Student: The site has a tryptophan on a strand, beside a helix rich in acidic residues. It belongs to a bacterial addiction module toxin of the RelE/StbE family, and the binder is a nanobody.

Target: MKVRWLSRAADDLEYLYEYIAQDNPEAAASEAGKVLEAVKHLADYPASGRPGRVPGTRELVISRYIVAYRVKDGVVQILRVLHAARKWPESL

Starting binder: QLQLVESGGGLVQAGGSMRLSCAASGTITFILTGWHRQAPGKQRELVAKIKLDLTDYDDSVKGRFTISRDNTKNTVYLQMNSLKVEDTAVYYCAAGFTFRSGPSYWGQGTQVTVSS

Co-folded model of the target and the binder:
């Protein structure tokens, strides 16, 4: 199944990197890499995430981050990459 | 150590086409890859970038240039069509996780010269 990053999720991942890289660029690259690898896995296993807090979405938990995604029209759409301790937005 | 090596530059007539390639050595996965250019006497400027699946272009090249990536070859391309004399510059491949603090890696550059 094809995986597509929406612009907000791409921005979330860049922000994740920038936030960690202020103190530790190697850790930042490692964390970003974990998210990228987990998202690649969704191409083969689109239902591997849990049902999401927002109806119609699923969540993949990686380290301290959650990837919110949905399957629409045969495409895995990556909606957000959020810190697990953060308050969740009302809409993705 | 990651190295970026550009190729495909040279001389081309205005209106012509050229394809630049940037081969990456190494296994680092990047959020961002892109092409910058520097004309004589000007600052280096972003031409095109890929952030994951999302492409973006400088307004001066929209509709004429296309950036793409082949992950199996670890290579990024810039297809340049309808070339203009003002496209003459040294073109640099760049990569990293963000471009706001500057790319983490630069290639050596390849000269593109567009003659009228």
């Amino acid at each position: 199944m094809k995986v597509r990053w929406l612009s907000r999720a791409a921005d979330d991942l860049e922000y994740l990197y920038e936030y960690i890289a202020q103190d530790n660029p190697e850790a930042a690259a490692s964390e970003a890499g974990k998210v990228l690898e987990a998202v690649k896995h969704l191409a083969d296993y689109p239902a591997s995430g849990r049902p999401g807090r927002v109806p119609g979405t699923r969540e993949l938990v990686i380290s301290r981050y959650i990837v919110a995604y949905r399957v629409k029209d045969g495409v895995v759409q990556i909606l957000r990459v959020l810190h697990a301790a953060r308050k969740w937005p009302e809409s993705l | 150590q990651l190295q970026l090596v550009e190729s495909g530059g040279g001389l081309v007539q205005a209106g012509g086409s050229m394809r630049l390639s940037c081969a990456a050595s190494g296994t680092i996965t990047f959020i961002l890859t892109g092409w910058h250019r520097q004309a004589p006497g000007k600052q280096r400027e972003l031409v095109a970038k890929i952030k994951l699946d999302l492409t973006d272009y400088d307004d001066s090249v929209k509709g004429r240039f296309t950036i793409s990536r082949d992950n199996t070859k670890n290579t990024v391309y810039l297809q340049m069509n309808s070339l203009k004399v003002e496209d003459t510059a040294v073109y640099y491949c760049a990569a990293g996780f963000t471009f706001r603090s500057g790319p983490s890696y630069w290639g050596q550059g390849t000269q593109v010269t567009v003659s009228s």

Tutor: Every structure and outcome here is a computed view of the interface, not a measurement. Numbering is sequential along each chain, with no antibody scheme. Substituted residues are the binder's, the residues they touch are the target's, and each trial modifies the incumbent, the best design so far.

Student: K51 forms salt bridges with D11 and E14, while D53 rests on W5 and hydrogen-bonds to its backbone. With K51F and D53L, does the binder hold on any differently?

Tutor: Yes, it is predicted to lose much of its hold. No reliable pose emerges, but neither hydrophobic side chain can make those polar bonds, which may explain the loss.

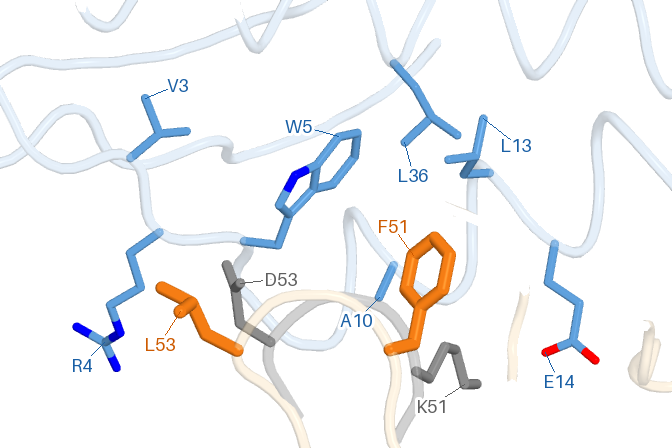
K51F and D53L overlaid on the earlier pose near target W5, A10 and E14, with old side chains gray, new ones orange and target residues blue. These views use one predicted model apiece and draw its polar contacts as dashes; a bond that most other predictions lack is treated as absent in the text.

Student: T98 hydrogen-bonds to E14 and E18, and R100 forms salt bridges with both. T98I with R100S: keep or toss?

Tutor: Toss; predicted binding worsens sharply, and the placement is uncertain. Both glutamates would lose polar partners, though neither substitution can be blamed alone.

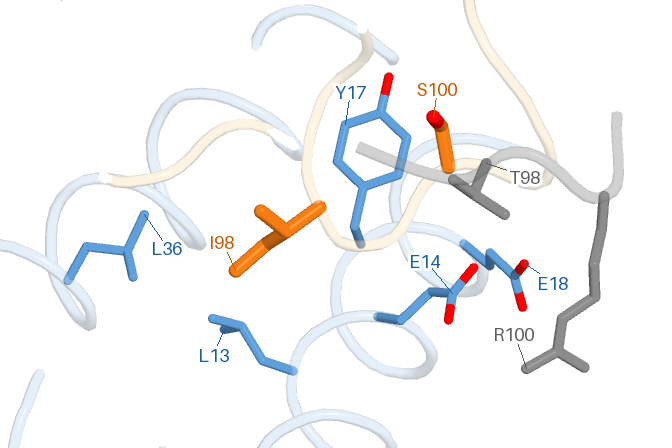
T98I and R100S overlaid on the earlier pose near target E14, Y17 and E18.

Student: T29 touches L36, and T98 lies against Y17 as well as the glutamates. Is T29I with T98I stronger, weaker or unchanged?

Tutor: Much weaker in the prediction, with no dependable pose. Losing the T98 hydroxyl is one plausible cause.

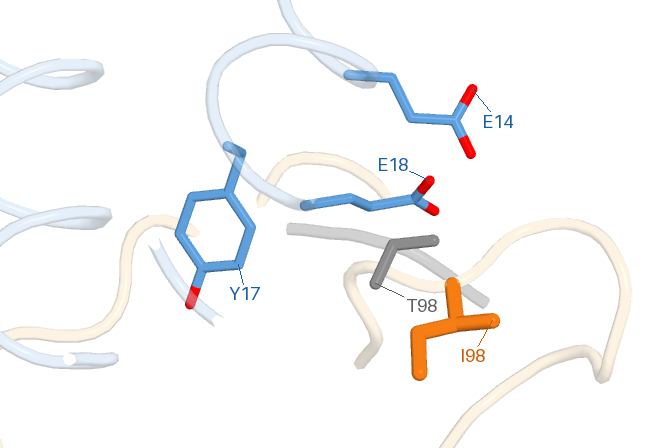
T98I beside target E14, Y17 and E18.

Student: I'm deciding whether to order D53F with R100Y, replacing partners of W5 and of the glutamates. Is it better or worse?

Tutor: Far worse; expected binding drops, and the geometry is unresolved. Phenylalanine cannot make aspartate's hydrogen bond and tyrosine lacks arginine's charge, so either could contribute.

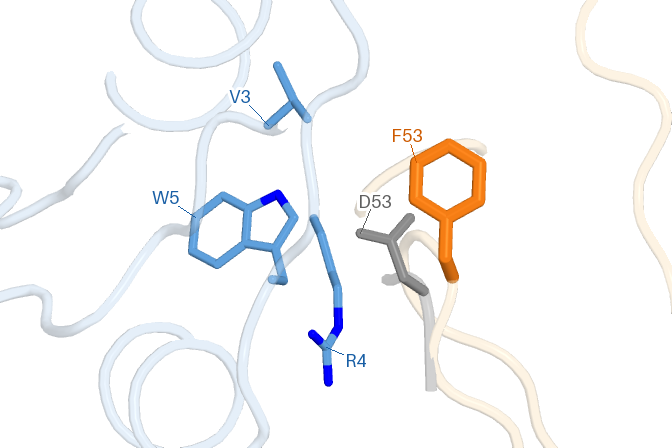
D53F overlaid on the earlier pose near target V3, R4 and W5.

Student: D53Y and T98V replace side chains that hydrogen-bond to the target's strand and helix, respectively. Does the hold change?

Tutor: Yes, the modelled hold is far weaker. Without a trustworthy pose, I can only suspect that disturbing both polar attachments is costly.

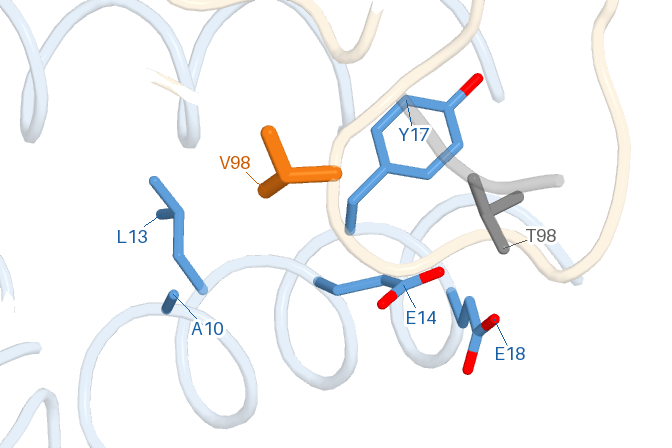
T98V overlaid on the earlier pose near target E14, Y17 and E18.

Student: I31 in CDR1 touches L13, and F97 in CDR3 sits against Y17, A29 and A32. Keep or toss I31V with F97G?

Tutor: Either; predicted binding is about the same, so the incumbent stays. V31 lies against E14, Y17 and E18, while G97 only grazes E18. The new contacts may offset the missing ring.

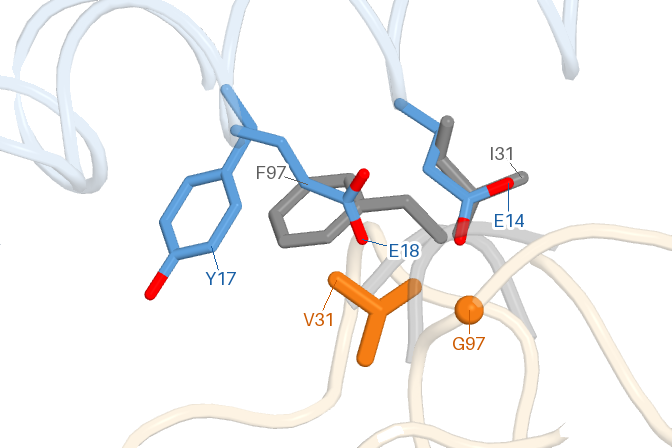
I31V and F97G near target E14, Y17 and E18, with the old binder overlaid on the new pose.

Student: L32 just brushes E14, and L52 nestles among W5, A10 and L13. Which bin for L32E with L52F: stronger, weaker or no change?

Tutor: Weaker, as computed, with no settled pose. E32 might repel the acidic helix, or F52 might crowd the leucine's niche.

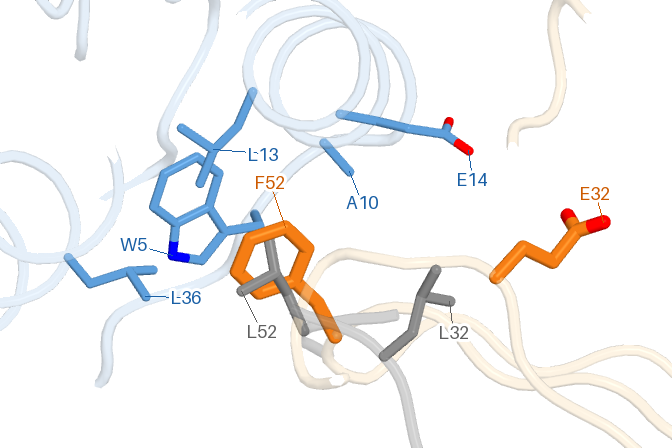
L52F and L32E with target W5, A10, L13 and E14.

Student: L54 rests on S7, and T98 bonds to the glutamates. If I order L54Y with T98Y, should I expect better or worse binding?

Tutor: Expect far worse. The binder cannot be placed confidently; perhaps the large rings fit poorly where smaller side chains sit.

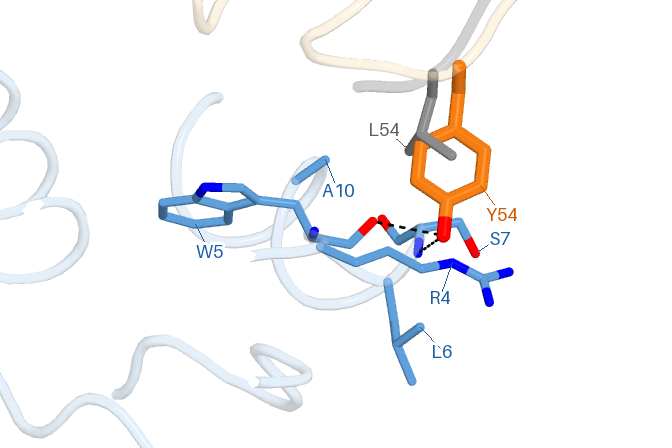
L54Y near target W5, L6 and S7.

Student: L52 and D53 both touch W5. Does swapping in L52W and D53Y alter the hold?

Tutor: Yes, the predicted hold falls steeply. No clear pose results, but crowding around target W5 and loss of the bond to its backbone are reasonable guesses.

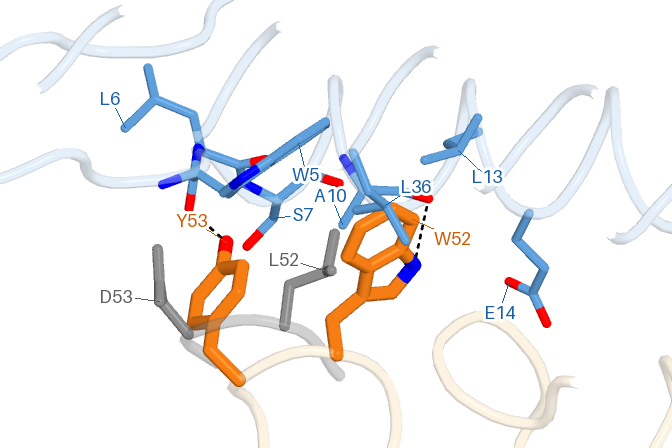
L52W and D53Y near target W5, A10 and L13.

Student: I31 contacts L13, and R100 pairs with E14 and E18. I31F with R100S: keep or toss?

Tutor: Toss; computed binding is much worse. There are no reliable contacts to explain it, though the ring at 31 may be too bulky.

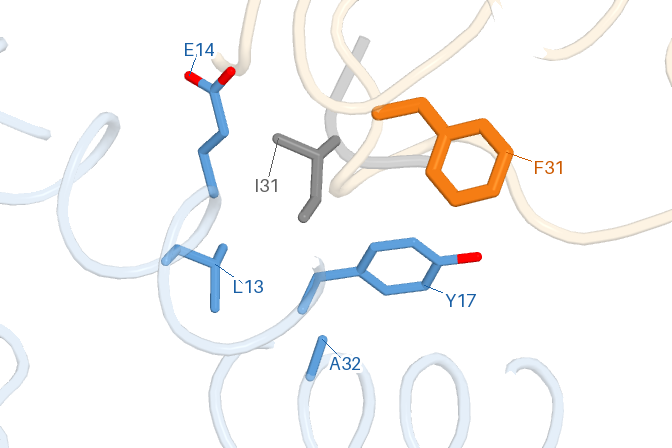
I31F among target L13, E14, Y17 and A32.

Student: L32 hardly reaches E14, and L54 leans on S7. How would you sort L32W with L54I?

Tutor: As a much weaker binder, by prediction, with its placement in doubt. Isoleucine's branching near the backbone might fit badly at 54, but this pair does not isolate that.

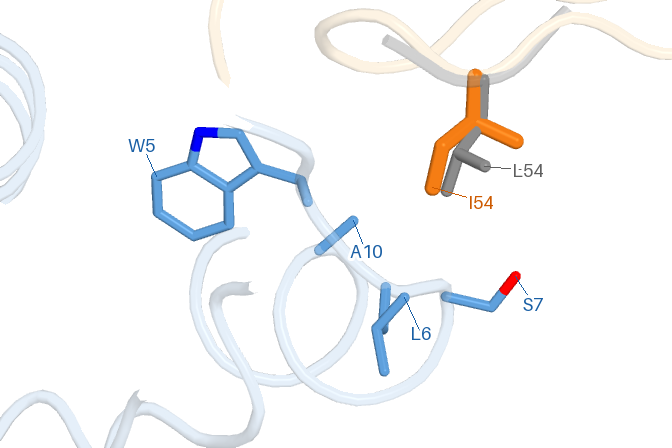
L54I near target W5, L6, S7 and A10.

Student: I'm considering L32W with R100G, changing that marginal E14 contact and the arginine bridging E14 and E18. Better or worse?

Tutor: Far better; predicted binding improves, and this becomes the incumbent. W32 still only skims E14 and G100 has no steady contact, so their contacts don't explain the gain. Glycine may let CDR3 rearrange: binder T98 now scarcely meets E14, and I31 moves to Y17 and E18. Since L32W also appears in a losing pair, neither substitution earns the credit alone.

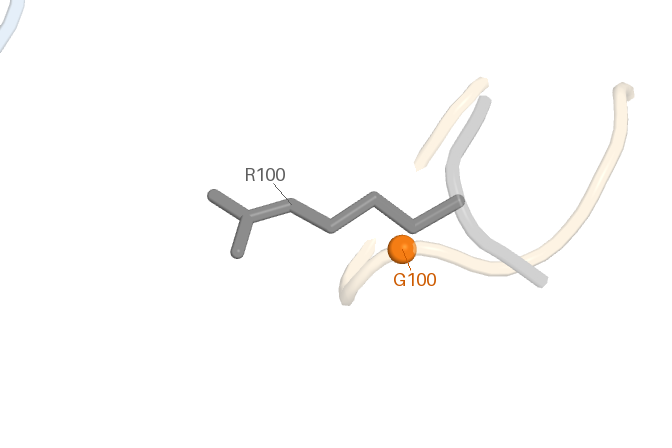
R100G with the old binder overlaid on the new pose and no target residue near enough to draw.

Student: With I31 now on Y17 and E18, and L54 still on S7, do I31P and L54Y change the hold?

Tutor: Yes, it is modelled as far weaker. Y54 hydrogen-bonds to the backbone of W5 and S7, and P31 reaches L36, but the pose shifts. Binder F97 gains Y17, A29 and A32, while binder F30 loses L13, Y17 and A32. Displacing F30 may cost more than the new contacts repay.

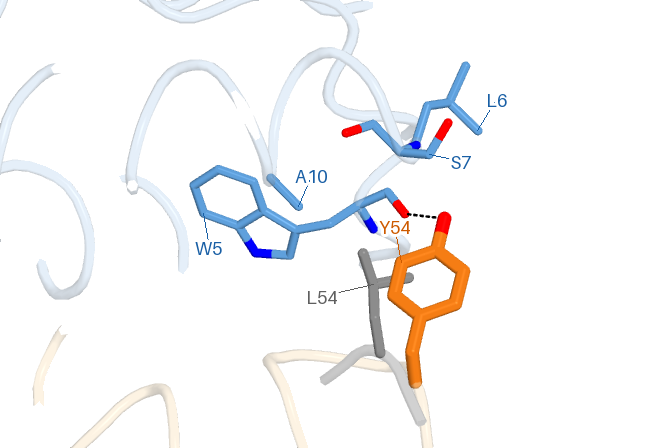
L54Y beside target W5, L6, S7 and A10.

Student: T98 grazes E14, and F99 lies against Y15. T98G with F99W: keep or toss?

Tutor: Keep; predicted binding improves, and both pass into the new incumbent. The G98 backbone hydrogen-bonds to E14, while W99 rests on S7 and bonds to D11 through its own backbone. Binder D53 gains R4 and F97 gains E14 and E18, although I31 leaves Y17 and E18. A more flexible loop may present its backbone better to the acidic helix.

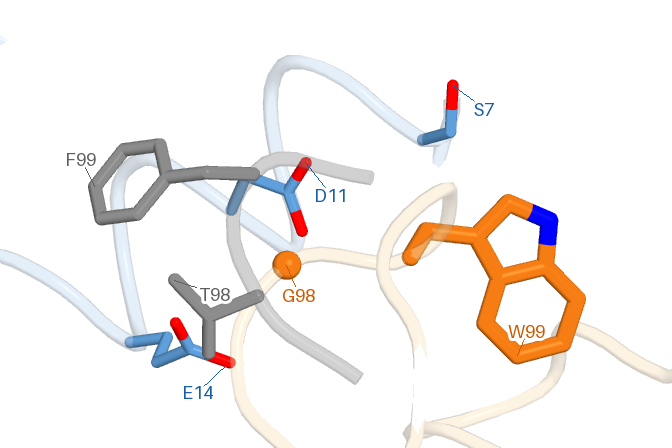
F99W and T98G near target S7, D11 and E14, with the old binder overlaid on the new pose.

Student: I31 now sits against E14, which G96 only brushes. Which bin for I31S with G96N?

Tutor: Weaker binder, as predicted. S31 keeps the E14 contact and N96 hardly reaches E18, but binder D53 loses R4 and F97 loses both glutamates. A side chain at 96 may unsettle its neighbour, or serine may give less support than isoleucine.

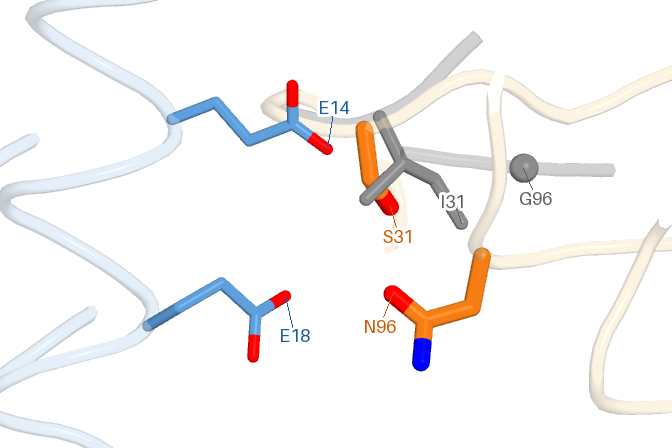
I31S and G96N with target E14 and E18.

Student: I31 touches E14, and the G98 backbone bonds to it. Would ordering I31Y with G98K get me a better or worse binder?

Tutor: Worse; expected binding drops. Y31 contacts E14, Y17 and E18 and hydrogen-bonds to E18, while K98 touches D11 without a salt bridge. The backbone bond to E14 disappears, which may outweigh those additions.

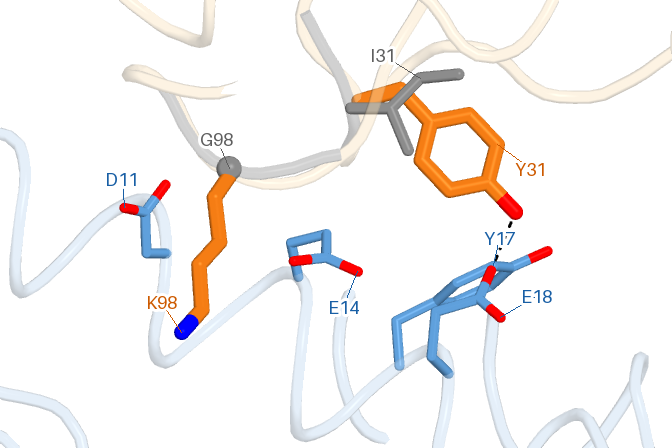
I31Y and G98K with target D11, E14, Y17 and E18.

Student: Which design is best overall?

Tutor: The one carrying L32W, T98G, F99W and R100G. Its predicted binding is far better than the starting binder's, and its interface is modelled with confidence.

Final binder: QLQLVESGGGLVQAGGSMRLSCAASGTITFIWTGWHRQAPGKQRELVAKIKLDLTDYDDSVKGRFTISRDNTKNTVYLQMNSLKVEDTAVYYCAAGFGWGSGPSYWGQGTQVTVSS

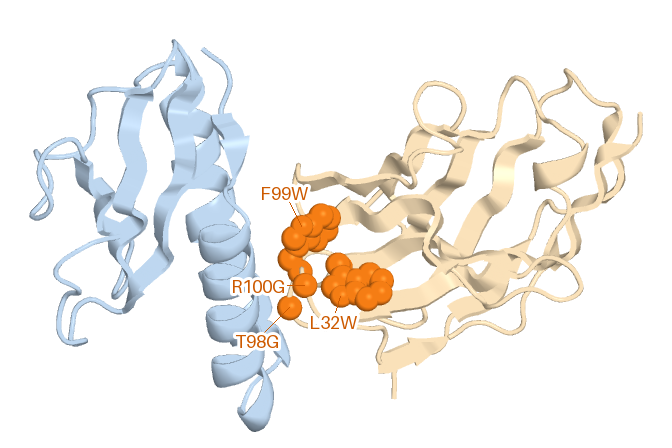
The whole final complex, with the target pale blue, the binder pale orange and side chains that differ from the start as orange spheres.

Student: So what does this target want from a binder?

Tutor: In the binder's CDR2, the predictions favor a positive K51 for target D11 and E14, an aliphatic L52 against W5, A10 and L13, a small polar D53 for the W5 backbone, and L54 over L6 and S7. Every trial altering these fares worse, though always with two substitutions at once. In CDR1, aromatic F30 covers target L13, Y17, A32 and L36, and position 31 seems to suit isoleucine or valine.

In CDR3, they favor glycines at 98 and 100 alongside aromatic F97 and W99, with the binder's backbone meeting target D11 and E14, all with W32 present. They argue against putting bulky rings in CDR2, displacing F30, or assuming that an acidic helix rewards every positive charge.